# Reading side-chain swaps in a minibinder against ThiS

The target is thiamine biosynthesis protein ThiS from Thermoprotei.

Target sequence: MVIVRIIDESIKEVNLECSNKSSVNLHKLIEILELNNDIEYMVISDGKVLDESEDICRYKKVIVTVLAEGG

Starting binder sequence: ERFKADRPLTSAEKREVMKKLLKSMGPDTDVAVVARNGKLLVEIDSKDSETVITKTGDEEVVINAPDGTTFIFRLVDGRIAAEYEKN

A model of the two together, with the target as the first chain:
């Protein structure tokens, strides 16, 4: 289980259920949480910006925030 | 090392400023800076704590990082401008 804190025009948290069978990268996270595909997001954990291919389920908590808006 | 923009950052500039901020704050601290409701919001979250510290500045927030770098974030036209300088 991963705590995902989403910081955009609002602040919300969700608990992401993780499976040992599959990984969750940023693209998949956007699909699961139905985030806006027109917004560029970045994921932060362990004092760093995670690569977009990184498995978010390896972390206990991540922050998802807006890098670039609705273009 | 220094950077200064008195205008809204491009997305590439914001990514690089955030990478620098996170490096300066260290691996146990996650930080996000957003413009929200006409104010700057800075979320500071420690890896080993359940406490999230939220700072809100009307038009300016200053962060003094442990490595001696000072970051200043400002609102310009509802978007983020930034500068930093390491002593």
């Amino acid at each position: 289980m991963v705590i995902v804190r989403i910081i955009d025009e609002s602040i919300k948290e969700v608990n992401l259920e993780c499976s040992n069978k599959s990984s969750v990268n940023l693209h998949k996270l956007i699909e699961i949480l139905e985030l806006n595909n027109d917004i560029e997001y970045m994921v932060i954990s362990d004092g760093k910006v995670l690569d977009e291919s990184e498995d978010i389920c390896r972390y206990k908590k991540v922050i998802v925030t807006v890098l670039a808006e609705g273009g | 090392e220094r950077f200064k923009a008195d205008r809204p950052l491009t997305s590439a500039e914001k990514r690089e400023v955030m990478k620098k901020l996170l490096k300066s704050m260290g691996p146990d601290t996650d930080v996000a800076v957003v413009a929200r409701n006409g104010k700057l919001l800075v979320e500071i979250d420690s890896k080993d704590s359940e406490t999230v510290i939220t700072k809100t500045g009307d038009e300016e927030v200053v962060i003094n990082a442990p490595d001696g770098t000072t970051f200043i974030f400002r609102l310009v036209d509802g978007r983020i401008a930034a500068e930093y300088e390491k002593n």

Every structure here, and every verdict on whether binding rises, falls or holds, is computed rather than measured.

## E43Y, D48N and I80T

Is this mutant predicted to bind better than the starting design, worse, or the same? About the same. Binder Tyr43 gives up glutamate's salt bridge to target Arg5, keeps Ile7 and reaches Ile11. Binder Thr80 meets target Ala68, while Asn48 finds no steady partner. The pose shifts, and binder Asp30 trades target Ile44, Ser45 and Asp46 for Arg5 and Ile63. Gains and losses seem to cancel, and the start remains the running best.

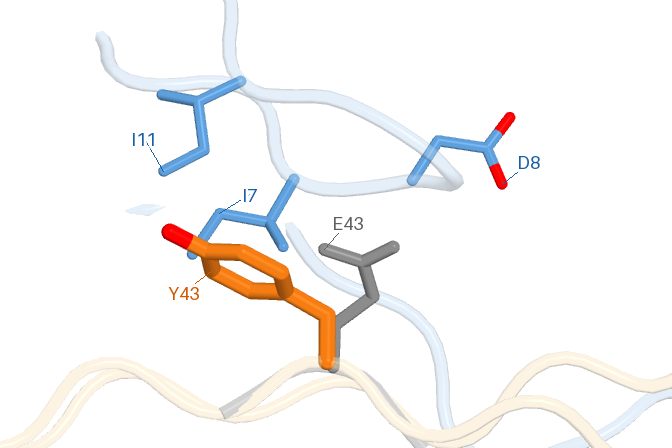
E43Y near target Ile7, Asp8 and Ile11, with the old binder laid onto the new pose, the old side chain gray, the new one orange and target residues blue. Throughout, dashed lines are the polar contacts of just the one model drawn; the text goes by what most predictions agree on, which may be fewer bonds.

## L22F, V31I and V52I

What do these swaps do to predicted affinity? They lower it. Binder Phe22 keeps leucine's contacts with target Ile44, Gly47 and Lys48 and adds Val49. Binder residue 31 still only grazes the target, residue 52 loses its faint contacts, and Lys47 loses its salt bridge to target Asp46. The extra bulk may fit poorly, but no single swap can be blamed.

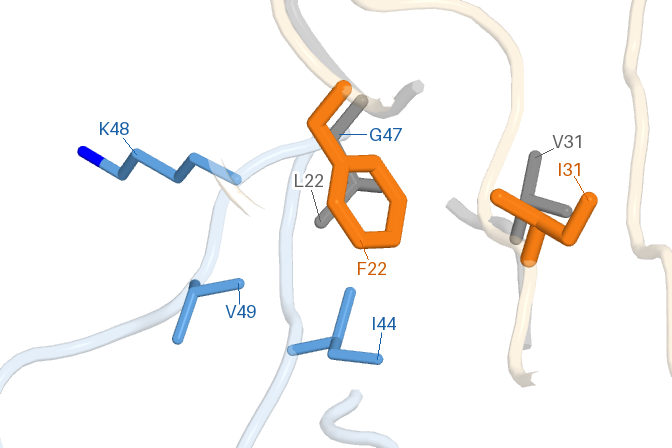
L22F and V31I beside target Ile44, Gly47, Lys48 and Val49.

## L22R

Which is expected to bind more tightly, the L22R mutant or the running best? The running best, by far. Binder Leu22, on the first helix, rests against target Ile44, Gly47 and Lys48; with arginine, the binder cannot be placed reliably. A positive charge probably suits neither the greasy isoleucine nor the nearby lysine.

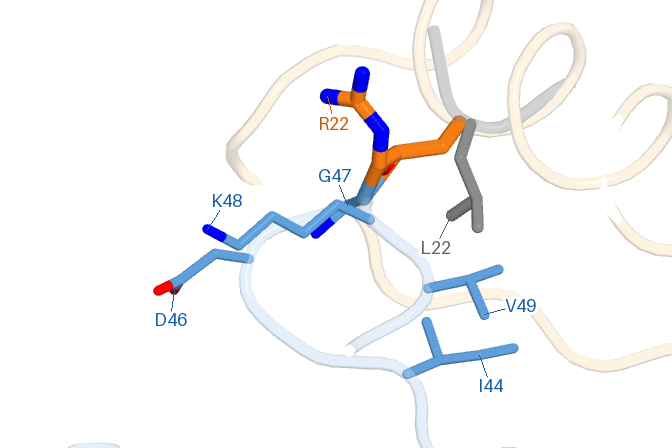
L22R with target Ile44 and Asp46 through Val49.

## D30A and A32L

Do these swaps make a better, worse or equivalent binder? A far worse one, by prediction. On the binder's second strand, Asp30 lies against target Ile44 and Ser45 and hydrogen-bonds to the backbone of Asp46 and Gly47, while binder Ala32 touches target Thr65. The mutant adopts a different pose, with both new side chains on target Ile7. Lost hydrogen bonds, added bulk or both could be responsible.

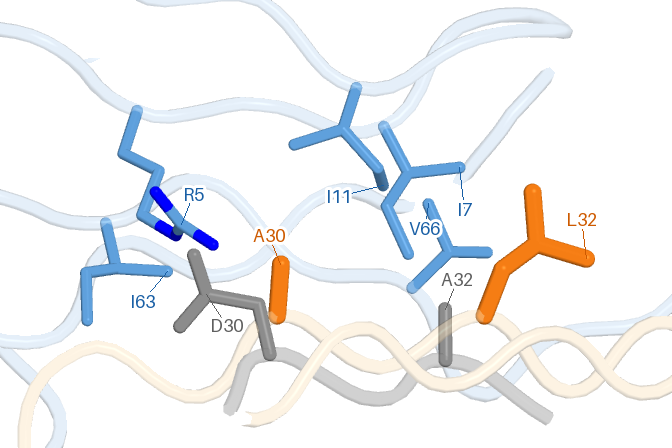
D30A and A32L near target Arg5, Ile7 and Ile63, with the old binder laid onto the new pose.

## S11L, R15Y and D30R

Is modelled binding better, worse or the same with these swaps? Far worse. Binder Ser11 and Arg15 normally touch target Leu67, and binder Asp30 holds the target loop at Asp46 and Gly47. The mutant yields no trustworthy pose, so its contacts cannot tell us which swap does the damage.

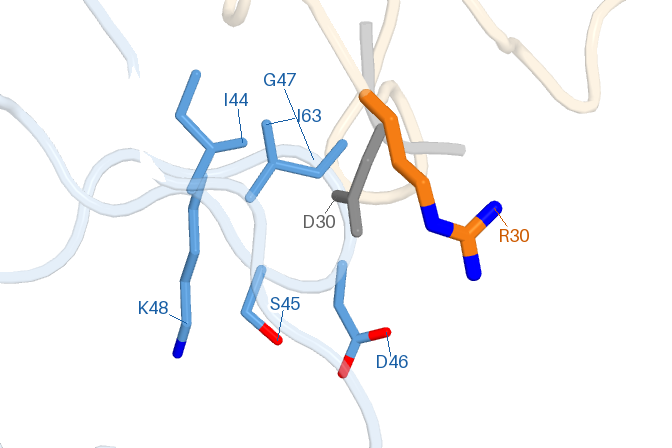
D30R with target Ile44 through Lys48 and Ile63.

## K19W

What happens to expected affinity with K19W? It falls. Binder Lys19, on the first helix, touches target Val49, and tryptophan covers Lys48 as well. Elsewhere, binder Arg36 leaves target Ile11 for salt bridges with Asp8 and Glu69, and binder Lys47 loses its bridge to target Asp46. These mixed changes do not clearly explain the drop.

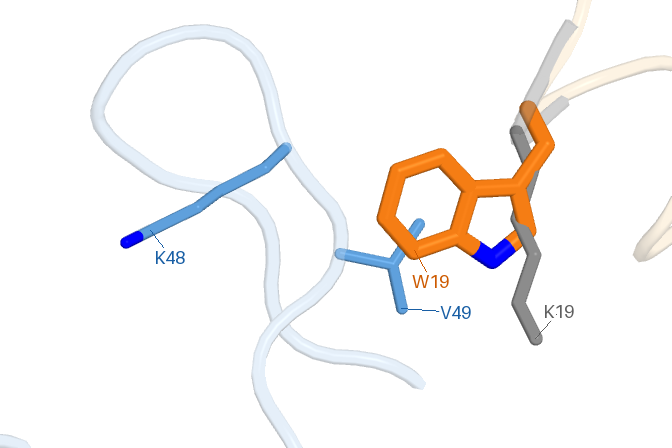
K19W beside target Lys48 and Val49.

## D30E

Which holds the target more tightly in the prediction, D30E or the running best? The running best. Glutamate keeps the charge but is one carbon longer. It abandons aspartate's hydrogen bonds to the target's Asp46 and Gly47 backbone, pairing with Arg5 and touching Ile7 and Ile63. The pose shifts, and binder Lys14 loses its hydrogen bond to target Val66. Length apparently matters here, beyond charge.

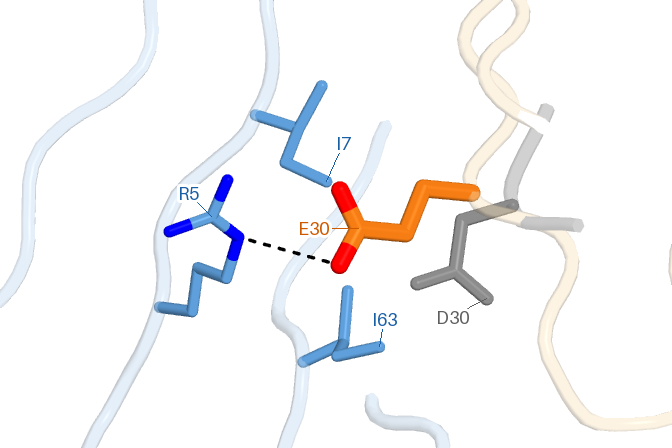
D30E near target Arg5, Ile7 and Ile63, with the old binder laid onto the new pose.

## M18I, D30V and V31H

How should we rate this mutant: better, worse or equivalent? Far worse, as computed. In the running best, binder Met18 rests on target Met42 and binder Val31 brushes target Ile44. The mutant has no dependable pose. Valine cannot make the side-chain hydrogen bonds of binder Asp30, a plausible cause, though the other swaps may contribute.

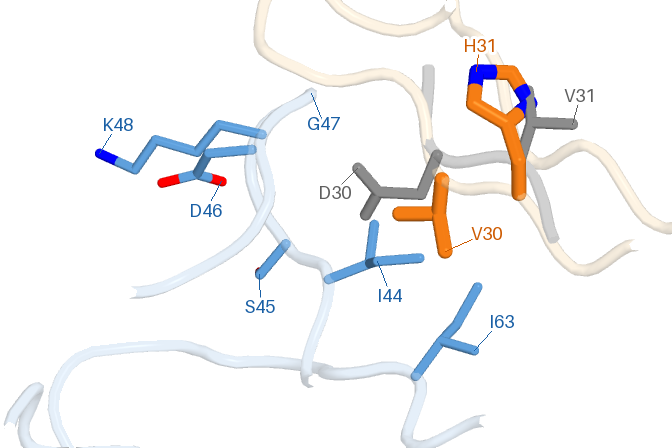
D30V and V31H near target Ile44 through Lys48, with the mutant laid onto the earlier pose.

## R15M, E43Y and I80T

Is this mutant predicted to bind better than the running best, worse, or the same? Better, and all three swaps carry forward. Where binder Arg15 touches only target Leu67, methionine also reaches Met42 and Val49, a hydrophobic patch suited to its flexible, nonpolar chain. Binder Tyr43 replaces the salt bridge to target Arg5 with a hydrogen bond and lies against Arg5, Ile7, Ile11 and Ile63. Binder Thr80 makes no steady contact.

E43Y and I80T only tie when combined with D48N, which points toward Met15, although no mutant isolates it.

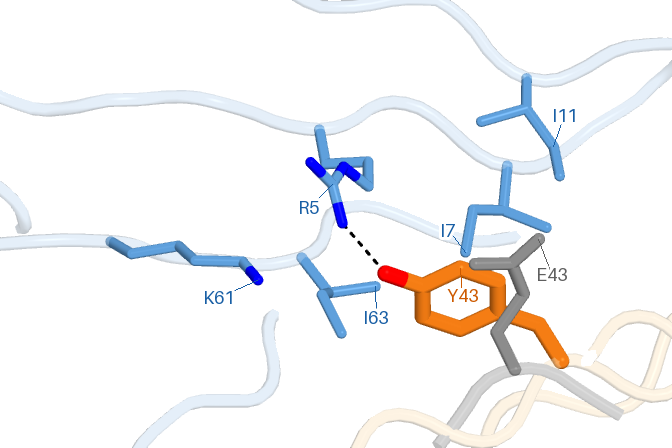
E43Y among target Arg5, Ile7, Ile11, Lys61 and Ile63.

## S11A and L22Y

What does this pair do to modelled affinity? It lowers it. Binder Ala11 still touches target Leu67 but lacks the hydroxyl that serine now offers to target Glu40. Binder Tyr22 keeps target Ile44 and Gly47 but loses Lys48, and binder Asp30 loses part of its hold on the same loop. Either the missing hydrogen bond or the bulky ring could account for this.

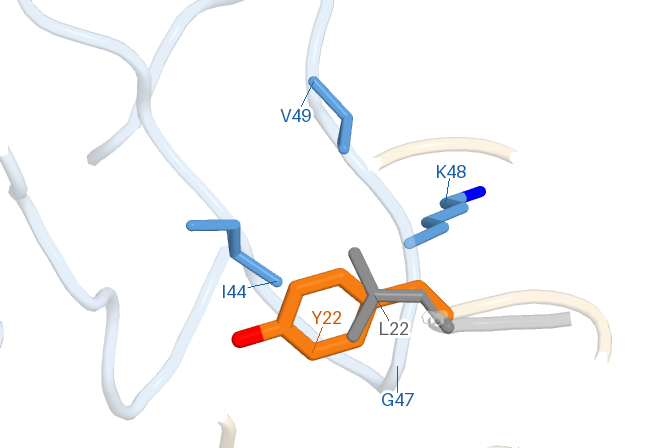
L22Y beside target Ile44, Gly47, Lys48 and Val49.

## K39P

Which is predicted to bind more tightly, K39P or the running best? The mutant, which becomes the running best. Neither lysine nor proline at this binder loop position has a steady target contact, so contacts do not explain the gain. Proline restricts the backbone and may steady the loop in a useful shape.

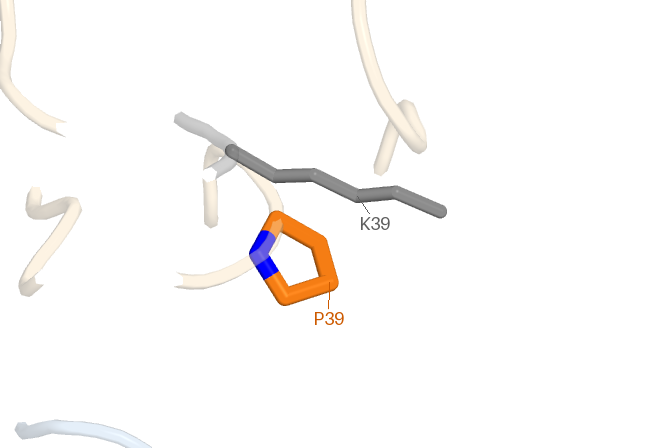
K39P, with no target residue close enough to draw.

## D48N and E60P

Do these loop swaps give a better, worse or equivalent binder? A better one by prediction, and both are kept. Binder Asp48 has no steady partner, whereas asparagine hydrogen-bonds to target Lys61. Binder position 60 stays out of contact, though proline may stiffen its loop. Either swap could help, and the new bond seems to depend on context, since the earlier D48N mutant lacks it.

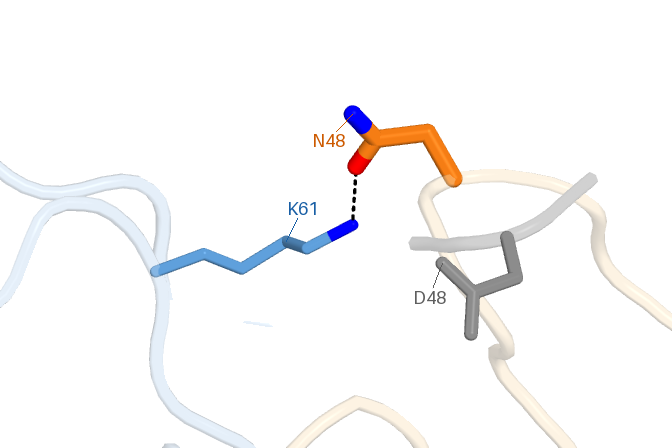
D48N near target Lys61, with the old binder laid onto the new pose.

## M15F, E50L and T80Y

Is expected binding better, worse or the same for this mutant? Worse. Binder Phe15 touches target Met42, Val49 and Leu67, just as methionine does. But binder Leu50 forfeits glutamate's salt bridge to target Arg5, and binder Tyr80 loses the hydrogen bonds that threonine by now makes to target Glu69. Binder Ser11 and Lys14 lose hydrogen bonds too. These polar losses plausibly matter, though the swaps cannot be separated.

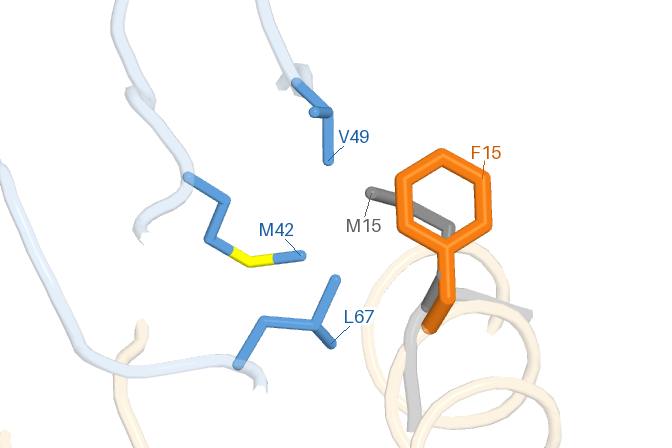
M15F against target Met42, Val49 and Leu67.

## A35H, D45E and R79S

Where do these swaps take computed affinity? Down. Binder Glu45 keeps aspartate's salt bridge to target Lys61 and adds Arg5. However, binder His35 loses alanine's backbone hydrogen bond to target Glu69, and binder Ser79 gives up arginine's contact with target Glu69 and Gly70. Binder Lys14 also lets go of Glu69. Loosening the target's tail may outweigh the added bridge.

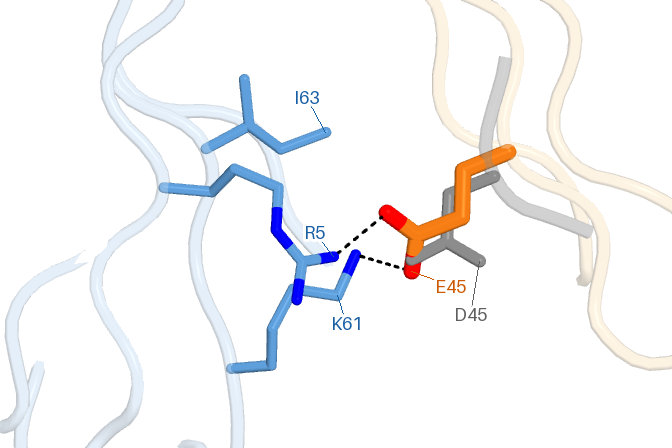
D45E near target Arg5, Lys61 and Ile63.

## A32M

Which is modelled as the tighter binder, A32M or the running best? The running best, by a wide margin. On the binder's second strand, methionine touches target Ile7 and Thr65, as alanine does. Yet binder Ala35, Asn48 and Arg79 lose contacts with target Glu69, Lys61 and Gly70, respectively. The larger side chain probably wedges the surfaces apart, which would also fit the mutant containing A32L.

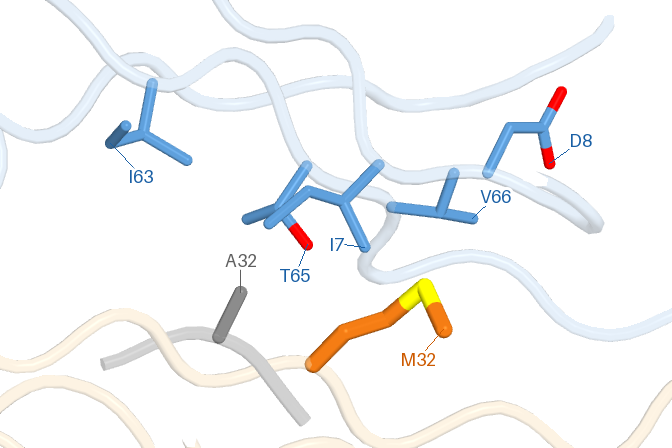
A32M among target Ile7, Asp8, Ile63, Thr65 and Val66.

## V34N, A35H and R36N

Is this mutant a better, worse or equivalent binder? Worse, the prediction says. Binder Asn34 gains a hydrogen bond to the target's Asp8 backbone but loses valine's nonpolar contact with Ile7. Binder His35 again only skims target Glu69. Binder Asn36 touches target Glu9, giving up arginine's salt bridge to Asp8 and its contacts with Val66 and Glu69. A neutral amide probably suits this acidic area less well, but any of the swaps could contribute.

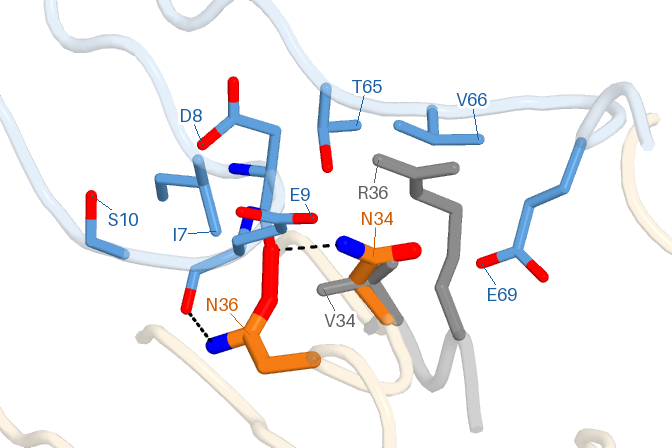
V34N and R36N near target Ile7, Asp8, Glu9, Val66 and Glu69.

## G26Q and L41Y

Does predicted binding come out better, worse or the same with this pair? Worse. Binder Gln26 loses glycine's slight touch on target Gly47. Binder Tyr41 trades leucine's light contacts for a hydrogen bond to the target's Glu9 backbone. Meanwhile, binder Asp28 comes close to target Asp46, and binder Asn48 releases target Lys61. Repulsion between the aspartates may be part of the cost.

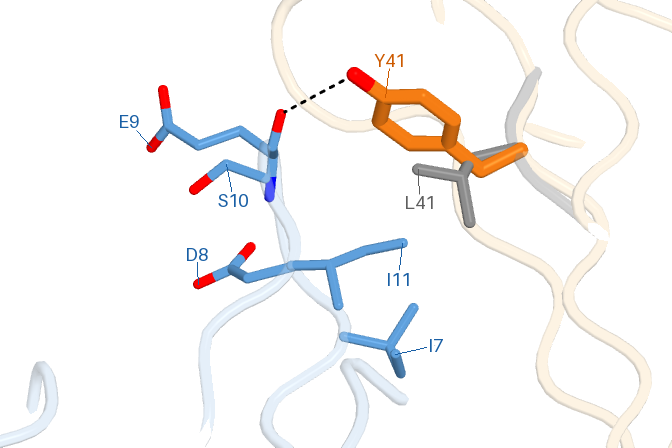
L41Y beside target Ile7 through Ile11.

## The final design and what ThiS wants from a binder

The overall best carries R15M, K39P, E43Y, D48N, E60P and I80T. It is predicted to bind far better than the start, with a confidently modelled interface.

Final sequence: ERFKADRPLTSAEKMEVMKKLLKSMGPDTDVAVVARNGPLLVYIDSKNSETVITKTGDEPVVINAPDGTTFIFRLVDGRTAAEYEKN

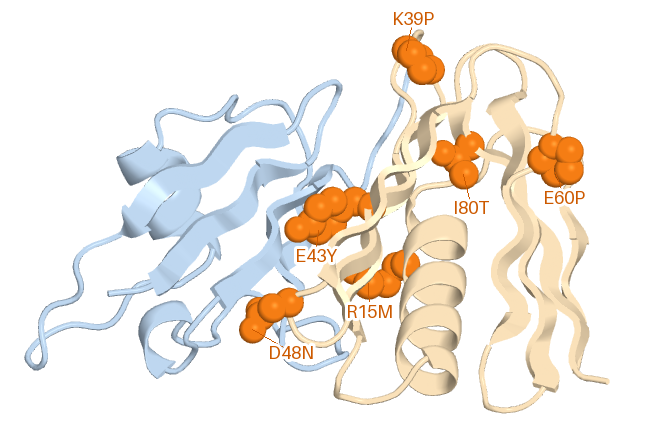
The final complex, with the target pale blue, the binder pale orange and side chains that differ from the start as orange spheres.

The predictions favor a nonpolar helix face, with binder Met15, Met18 and Leu22 covering target Met42, Ile44, Val49 and Leu67. On the binder's strands, they favor a short aspartate at 30 for the target's Asp46 and Gly47 backbone, a small alanine at 32, and Val34 and Tyr43 against target Ile7 and its neighbors.

Around that core, they favor matched polar partners: binder Ser11 for target Glu40, binder Arg36 for target Asp8, binder Asp45 and Asn48 for target Lys61, and binder Glu50 for target Arg5. Binder Lys14, Ala35, Arg79 and Thr80 gather around target Glu69. Away from the interface, proline is favored at binder position 39 and possibly 60.

The predictions argue against replacing binder Asp30, enlarging Ala32, or putting arginine at 22 or tryptophan at 19. Aromatic rings at 22 and histidine at 35 also look unfavorable, though they appear only alongside other swaps. Above all, they suggest weighing each new contact against those it displaces.